Minibinder swaps against an SCP2 domain-containing protein

A tyrosine on one of the target's helices stands at the edge of the binding site, next to a run of leucine, valine and isoleucine side chains bordered by polar and charged groups. The target is an SCP2 domain-containing protein from Candidatus Marsarchaeota, possibly a single domain of it. All structures and binding outcomes here are computed, and none is measured.

Target sequence: MSAFTRIYVTIWLILFVSQTSKLLFPSKEWAQAFTQELEHDQDFKKVASGWAWRVVVRITELPDELAKSFGSKSIGLMLDLLNSKCVECKLVSEKEAAKIPYKLTASYNVWLKVLKQELEPYQALVTGKINLRGDLPRITRFSDAALMIVRAMAKVGCSN

Starting minibinder, 85 residues: NDDEDVSEEEIEEAYQEILRISFLPAYIKMKIKKGMSEEEKKKSIRQLKNALRIIRYLSRRFGKYYKESLEEVEKKILELLKILQ

Modelled complex:
Amino acid sequence: MSAFTRIYVTIWLILFVSQTSKLLFPSKEWAQAFTQELEHDQDFKKVASGWAWRVVVRITELPDELAKSFGSKSIGLMLDLLNSKCVECKLVSEKEAAKIPYKLTASYNVWLKVLKQELEPYQALVTGKINLRGDLPRITRFSDAALMIVRAMAKVGCSN
Amino acid sequence: NDDEDVSEEEIEEAYQEILRISFLPAYIKMKIKKGMSEEEKKKSIRQLKNALRIIRYLSRRFGKYYKESLEEVEKKILELLKILQ
Repeated sequence: MSAFTRIYVTIWLILFVSQTSKLLFPSKEWAQAFTQELEHDQDFKKVASGWAWRVVVRITELPDELAKSFGSKSIGLMLDLLNSKCVECKLVSEKEAAKIPYKLTASYNVWLKVLKQELEPYQALVTGKINLRGDLPRITRFSDAALMIVRAMAKVGCSN
Repeated sequence: NDDEDVSEEEIEEAYQEILRISFLPAYIKMKIKKGMSEEEKKKSIRQLKNALRIIRYLSRRFGKYYKESLEEVEKKILELLKILQ
């Protein structure tokens, strides 16, 4: 193996590690990484088995630059889930987010603290810093799923 | 007397409290999988016993509105107490 080949392999490994590191939140690239994280979560697979859910991550109090880019102080990240697979994951307007029956709501800064692992997901949920809303005959199953969703978000992290 | 005036605000507050309490069984299940020290086990038992007391109170006051959900949360708490004790 030549010295050039070793240098390329080393550089490629450094770039590959950088590519798998943190992404801007929220973004299409972030959403794609998040769906992969959920699809590989064995505990989430058990909870999600046999269920179809539409869940929105609502992000309020967006900073001015993002609010200008999105045209609103609030935006949603909609997850259309079948079993453990996100069959559609996309950014949605606040108007569209309001129609989605399962909601995880927090401010942009609260979400960043969770993504940066400065606020533990269980603590965010149990204190109501992330507000959970959902259909109540399924409360424990949705609460289990919500905890796993927020933990998966924290594993993806962010570069913000 | 079953015509206690439970306001819609109180019904909504009960909904949110049931949801927040329901995170505790999921959280403790994850700690069990990771492995618990004896100190963590004692803390988890205390948390579950306190949650059980609150859930039973909510069942007496709001059982007409959230019976199935309250029973499910209580069941999960009791199952974990059985495992840990």

At the start, binder helix 1 supplies most of the interface. Its F23 and Y27 lie against target Y122, its L19 against target L132 and I139, and its Y15 hydrogen-bonds to the backbone of target G134. Helix 2 adds S69 and E72, near target L136 and T140. Each variant makes several swaps in the template, the best binder so far.

The predicted verdict on S22A and A26D in helix 1, with I83A in helix 2, is weaker binding. A22 gives up the serine's hydrogen bond to target S143. D26 picks up that partner but puts a carboxylate beside target D144, where repulsion may outweigh its new hydrogen bonds. Binder position 83 has no lasting contact either way. The starting design remains the template.

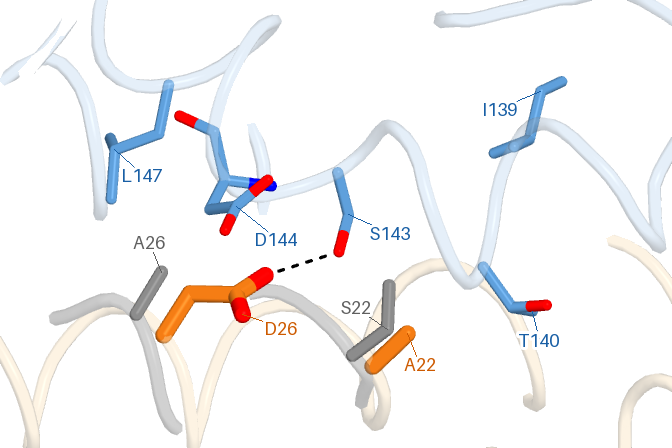
A26D and S22A near target S143 and D144, with old side chains in gray, new ones in orange and target residues in blue. The close-ups each come from a single predicted structure, whose polar contacts are dashed; the text counts only contacts that most of the models share.

If A26R, Y27L and E72D are built into the binder, the target is expected to find it a far looser partner. In the template these positions meet target D144, Y122 and T140, respectively. The variant cannot be placed reliably on the target, so there are no new contacts to explain the loss.

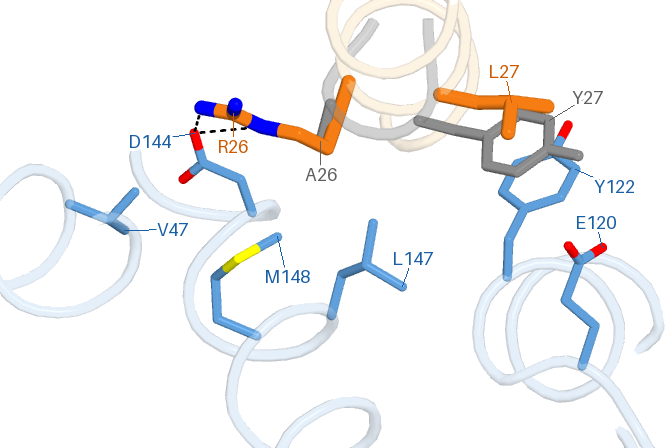
A26R and Y27L with target E120, Y122, D144 and L147.

R20K with Y27H, both in helix 1, comes out as a predicted gain. K20 rests on target V126 as the arginine did, and H27 keeps a smaller, more polar ring against target Y122. Elsewhere, binder E72 loses its hydrogen bond to target T140. These contacts do not explain the improvement. Both swaps enter the template.

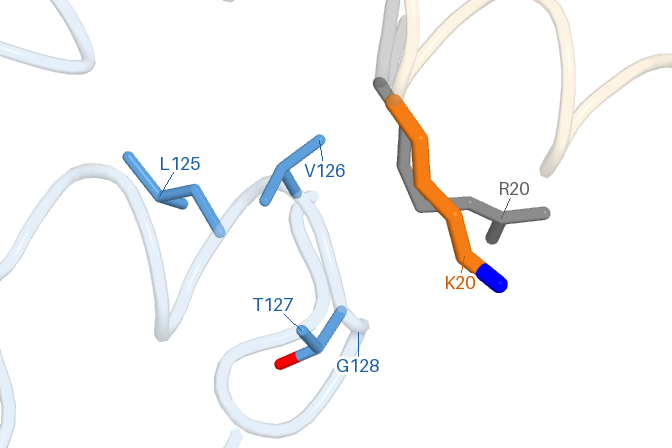
R20K beside target L125, V126, T127 and G128.

With the template as the baseline, M30S and K76I leave predicted affinity about level. In helix 1, the methionine's packing against target L147, M148 and R151 gives way to a serine hydrogen bond to R151, which binder H27 now also bonds. In helix 2, I76 loses the lysine's bonds to the backbone of target T140 and R141. The new bonds may offset the losses, but neither swap is kept.

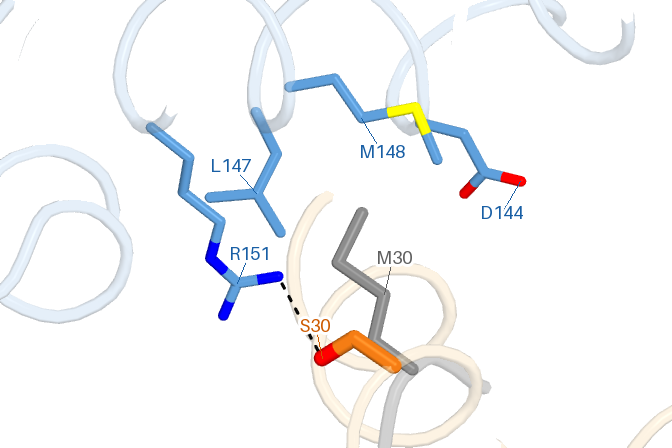
M30S facing target L147, M148 and R151.

Here Y15F, K20A and E72K sharply lower predicted binding. Lacking a hydroxyl, F15 makes no bond to the backbone of target G134 and lies against target L136 and I139. A20 only grazes target V126, and K72 scarcely reaches target T140, perhaps repelled by nearby R141. Binder Q16 also loses a hydrogen bond to target N131, so the damage has several possible sources.

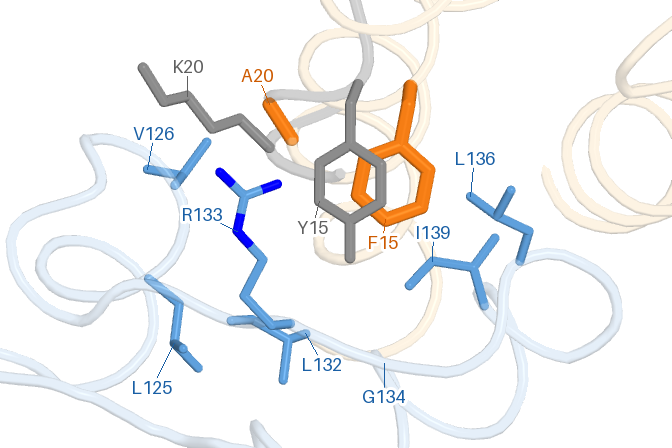
Y15F and K20A with target V126, G134, L136 and I139.

The variant carrying Y65D, S69A and E72I, all in helix 2, is predicted to associate more readily than the template. A69 keeps the contact with target L136 and exchanges T140 for P137. I72 retains the glutamate's packing against target T140 and R141 and also reaches P137, whose nonpolar ring plausibly suits both new side chains. Binder position 65 stays off the interface, while Y15 gains a second backbone hydrogen bond, to target L132. All three swaps are carried forward.

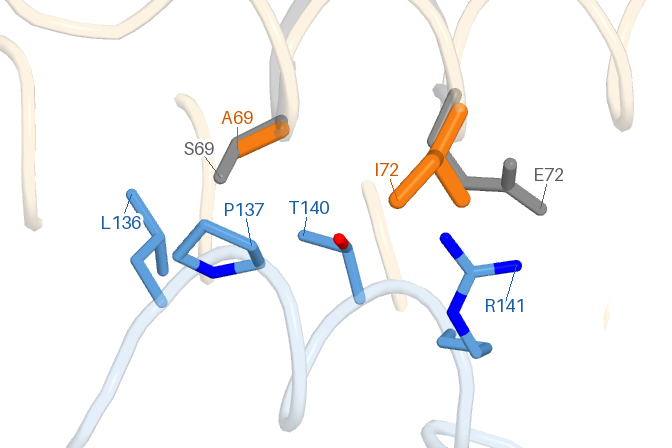
S69A and E72I against target L136, P137, T140 and R141.

For Y15F, H27F and Y66Q, the computed verdict is much weaker binding. F27 still meets target Y122, and Q66 in helix 2 still meets target L136. F15, however, loses the bonds to the backbone of target L132 and G134, and binder Q16 lets go of target N131. Added packing against target I139 seems a poor substitute for these polar contacts.

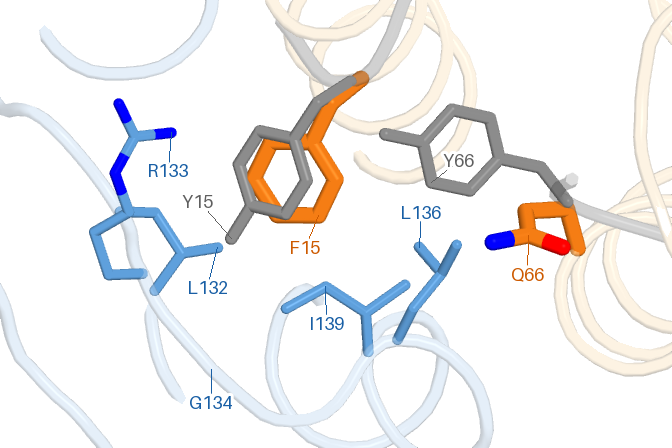
Y15F and Y66Q near target L132, R133, G134 and L136.

With K20N and L24V built into helix 1, the target is predicted to find the binder a much looser partner. Little changes locally: N20 stays on target V126, and V24, like the leucine, only brushes the surface. Binder Y15 loses its bond to target L132, which may signal a small shift of the helix, but the contacts hardly account for so large a drop.

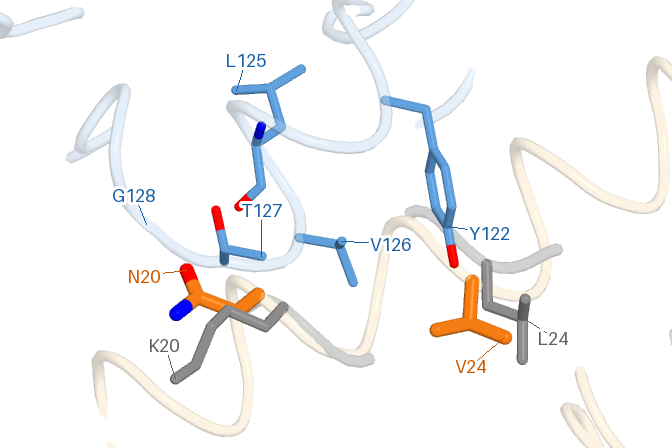
K20N and L24V alongside target Y122 and V126.

E68S with A69E registers as a large predicted loss. S68 abandons the glutamate's salt bridge to target R141 and its contact with P137. E69 leaves the alanine's spot by target L136 and P137 to hydrogen-bond with I139 and T140. Making room for it may disturb helix 1, where Y15 and Q16 lose their bonds to target L132 and N131.

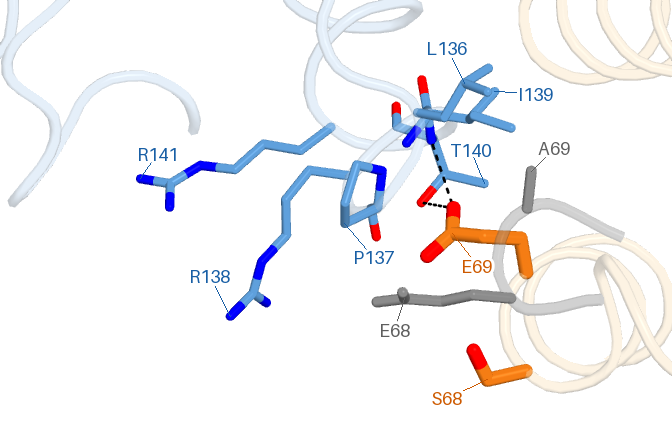
A69E and E68S with target P137, I139, T140 and R141.

Relative to the template, Y15W and A69G greatly lower modelled affinity. W15 spreads over target R133, G134, L136 and I139 but makes neither of the tyrosine's backbone hydrogen bonds. G69 lacks the methyl group that sat against target L136 and P137, and glycine also tends to destabilize helices. Either swap could be responsible.

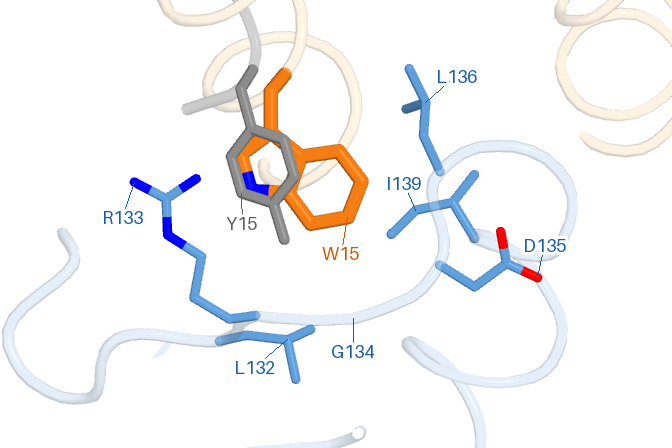
Y15W among target L132, R133, G134, L136 and I139.

Here the neighboring swaps Y15F and Q16N lower predicted binding. F15 again forfeits the bonds to target L132 and G134, and N16, a methylene shorter than glutamine, no longer reaches target N131. That bond also disappears in the earlier Y15F variants, which keep Q16, so its loss cannot be pinned on the shorter side chain.

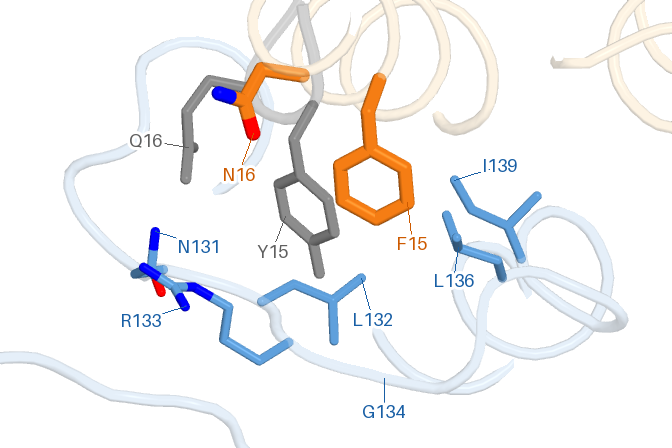
Y15F and Q16N beside target N131, L132, G134 and L136.

The modelled verdict on L24Y, A26N and K34Q is far weaker binding. Y24 turns a glancing contact into packing against target Y122 and V126, N26 keeps the alanine's contacts with target D144 and L147, and Q34 removes a positive charge near target R151. Yet the binder shifts, breaking the links from its Y15, K29 and M30 to target L132, D144 and L147. Extra bulk at 24 or 26 may be displacing helix 1.

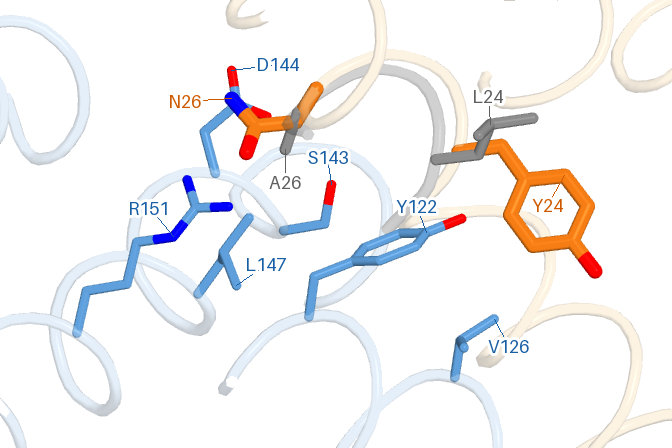
A26N and L24Y facing target Y122, V126, D144 and L147.

If the binder takes on S22H, A69L and I72S, it is expected to be a far looser partner for the target. No dependable bound arrangement emerges. In the template, S22 and A69 sit directly against target T140 and P137, respectively, so larger replacements may not fit, and serine at 72 would offer much less nonpolar surface than isoleucine.

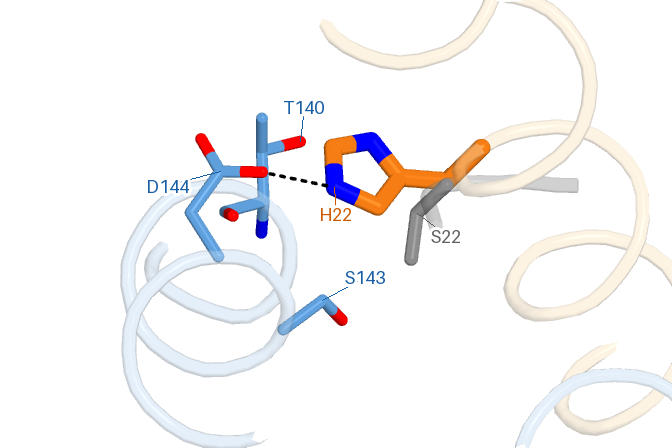
S22H next to target T140, S143 and D144.

E12D, I18Q and K76S together rate as a large computed loss. D12 preserves the salt bridge to target R133, but Q18 loses the isoleucine's packing against target L136. S76 drops the lysine's hydrogen bonds to target T140, R141 and S143 and its salt bridge to D144. Since an earlier template tolerates K76I alongside M30S, the missing lysine may not be the whole cause, and a polar residue at 18 is also suspect.

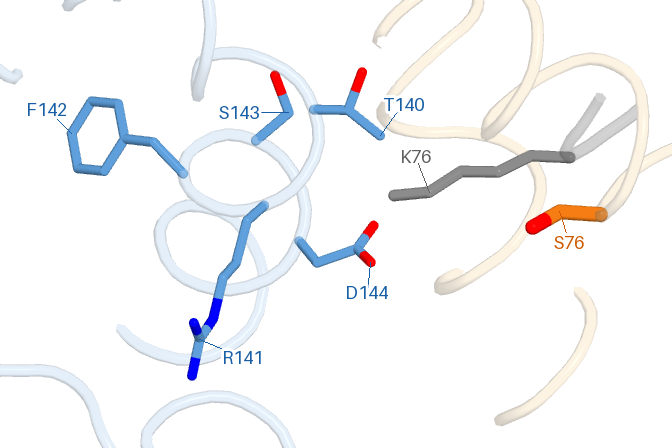
K76S near target T140, R141, S143 and D144.

Against the template baseline, L19N, L24A and H27Y reduce predicted affinity. N19 trades the leucine's packing against target L132 for a hydrogen bond to its backbone, while binder Y15 loses its own bond there, possibly through competition. A24 remains at the margin, and Y27 meets target Y122 as the histidine does.

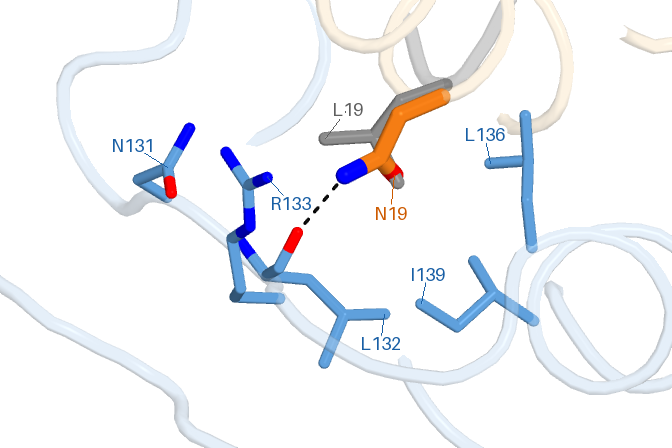
L19N with target N131, L132, L136 and I139.

Here L19W, H27M and Y66L lower computed binding steeply. W19 extends beyond target L132 to N131 and L136, and its bulk may be why binder Y15 loses the bond to L132. M27 stays against target Y122, whereas L66 keeps little of the tyrosine's contact with target L136.

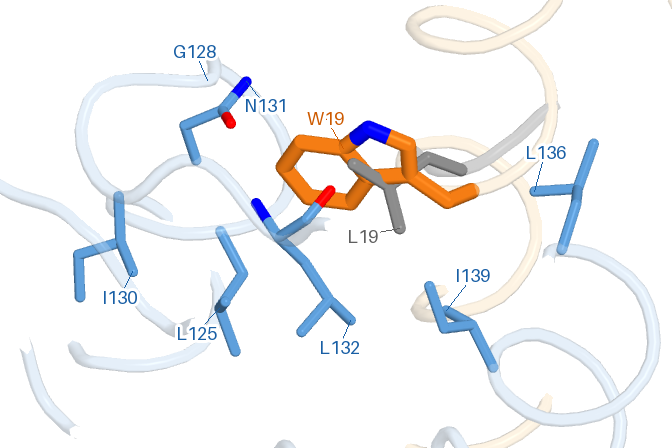
L19W among target L125, N131, L132 and L136.

The variant with H27D and E68R is predicted to associate less readily than the template. D27 still touches target Y122 and gains a salt bridge to target R151, but it also sits near the negative target E120. R68 stays on target P137 while replacing the salt bridge to R141 with a pairing of positive charges. Repulsion at either site is a reasonable explanation.

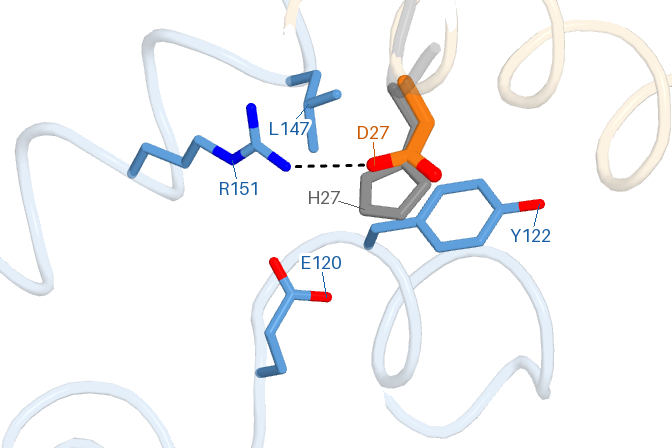
H27D with target E120, Y122, L147 and R151.

For S22Q, K33N and I72Q, the predicted verdict is much weaker binding. Both glutamines hydrogen-bond to target T140, but Q22 loses the backbone hydrogen bond with target S143, and Q72 loses the isoleucine's packing against target P137 and R141. N33, in helix 1, gives up the salt bridge to target D43. Binder Y15, I18 and A26 also shed contacts, which would fit crowding at position 22.

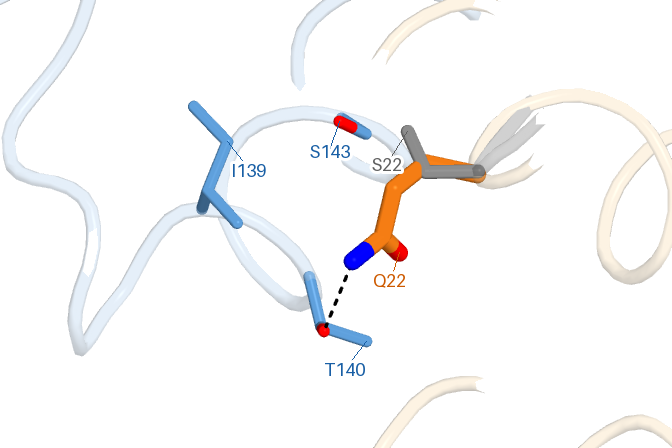
S22Q against target I139, T140 and S143.

The best design overall is the template carrying R20K, Y27H, Y65D, S69A and E72I. It is predicted to bind far better than the starting design, and its interface is modelled with confidence.

Final sequence: NDDEDVSEEEIEEAYQEILKISFLPAHIKMKIKKGMSEEEKKKSIRQLKNALRIIRYLSRRFGKDYKEALEIVEKKILELLKILQ

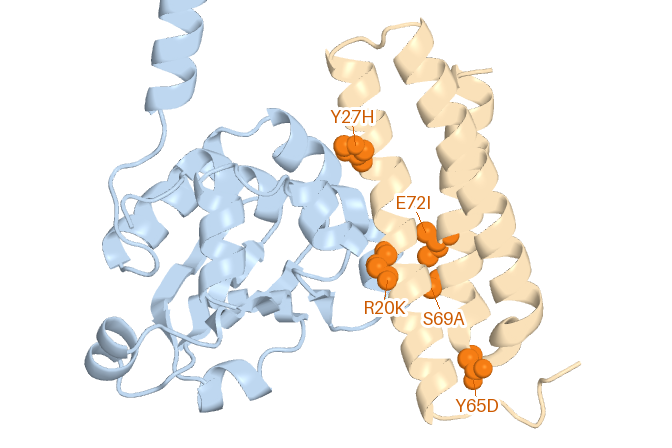
The whole final complex, with the target in pale blue, the binder in pale orange and side chains that differ from the start as orange spheres.

No swap is tested alone, so the target's preferences are inferred from combinations. On binder helix 1, the predictions favor tyrosine at 15, bonded to the backbone of target L132 and G134, with glutamine at 16 reaching target N131. Every variant that replaces this tyrosine fares worse, and many other losing variants break its bond to L132. Medium-sized aliphatic residues are favored at 18 and 19, lysine at 20, serine at 22 and alanine at 26. Binder H27 and the never-varied F23 cover target Y122, while binder E12, K29 and K33 pair with target R133, D144 and D43.

On helix 2, the predictions favor tyrosine at 66 against target L136, alanine at 69 and isoleucine at 72 around target P137, and glutamate at 68 opposite target R141. Binder M30 and K76 touch the target extensively, though they appear replaceable as a pair in an earlier template. The predictions disfavor added bulk at binder positions 19, 22, 26 and 69, like charges beside target E120, R141 or D144, and new hydrogen bonds that come at the expense of packing against target L132 and P137.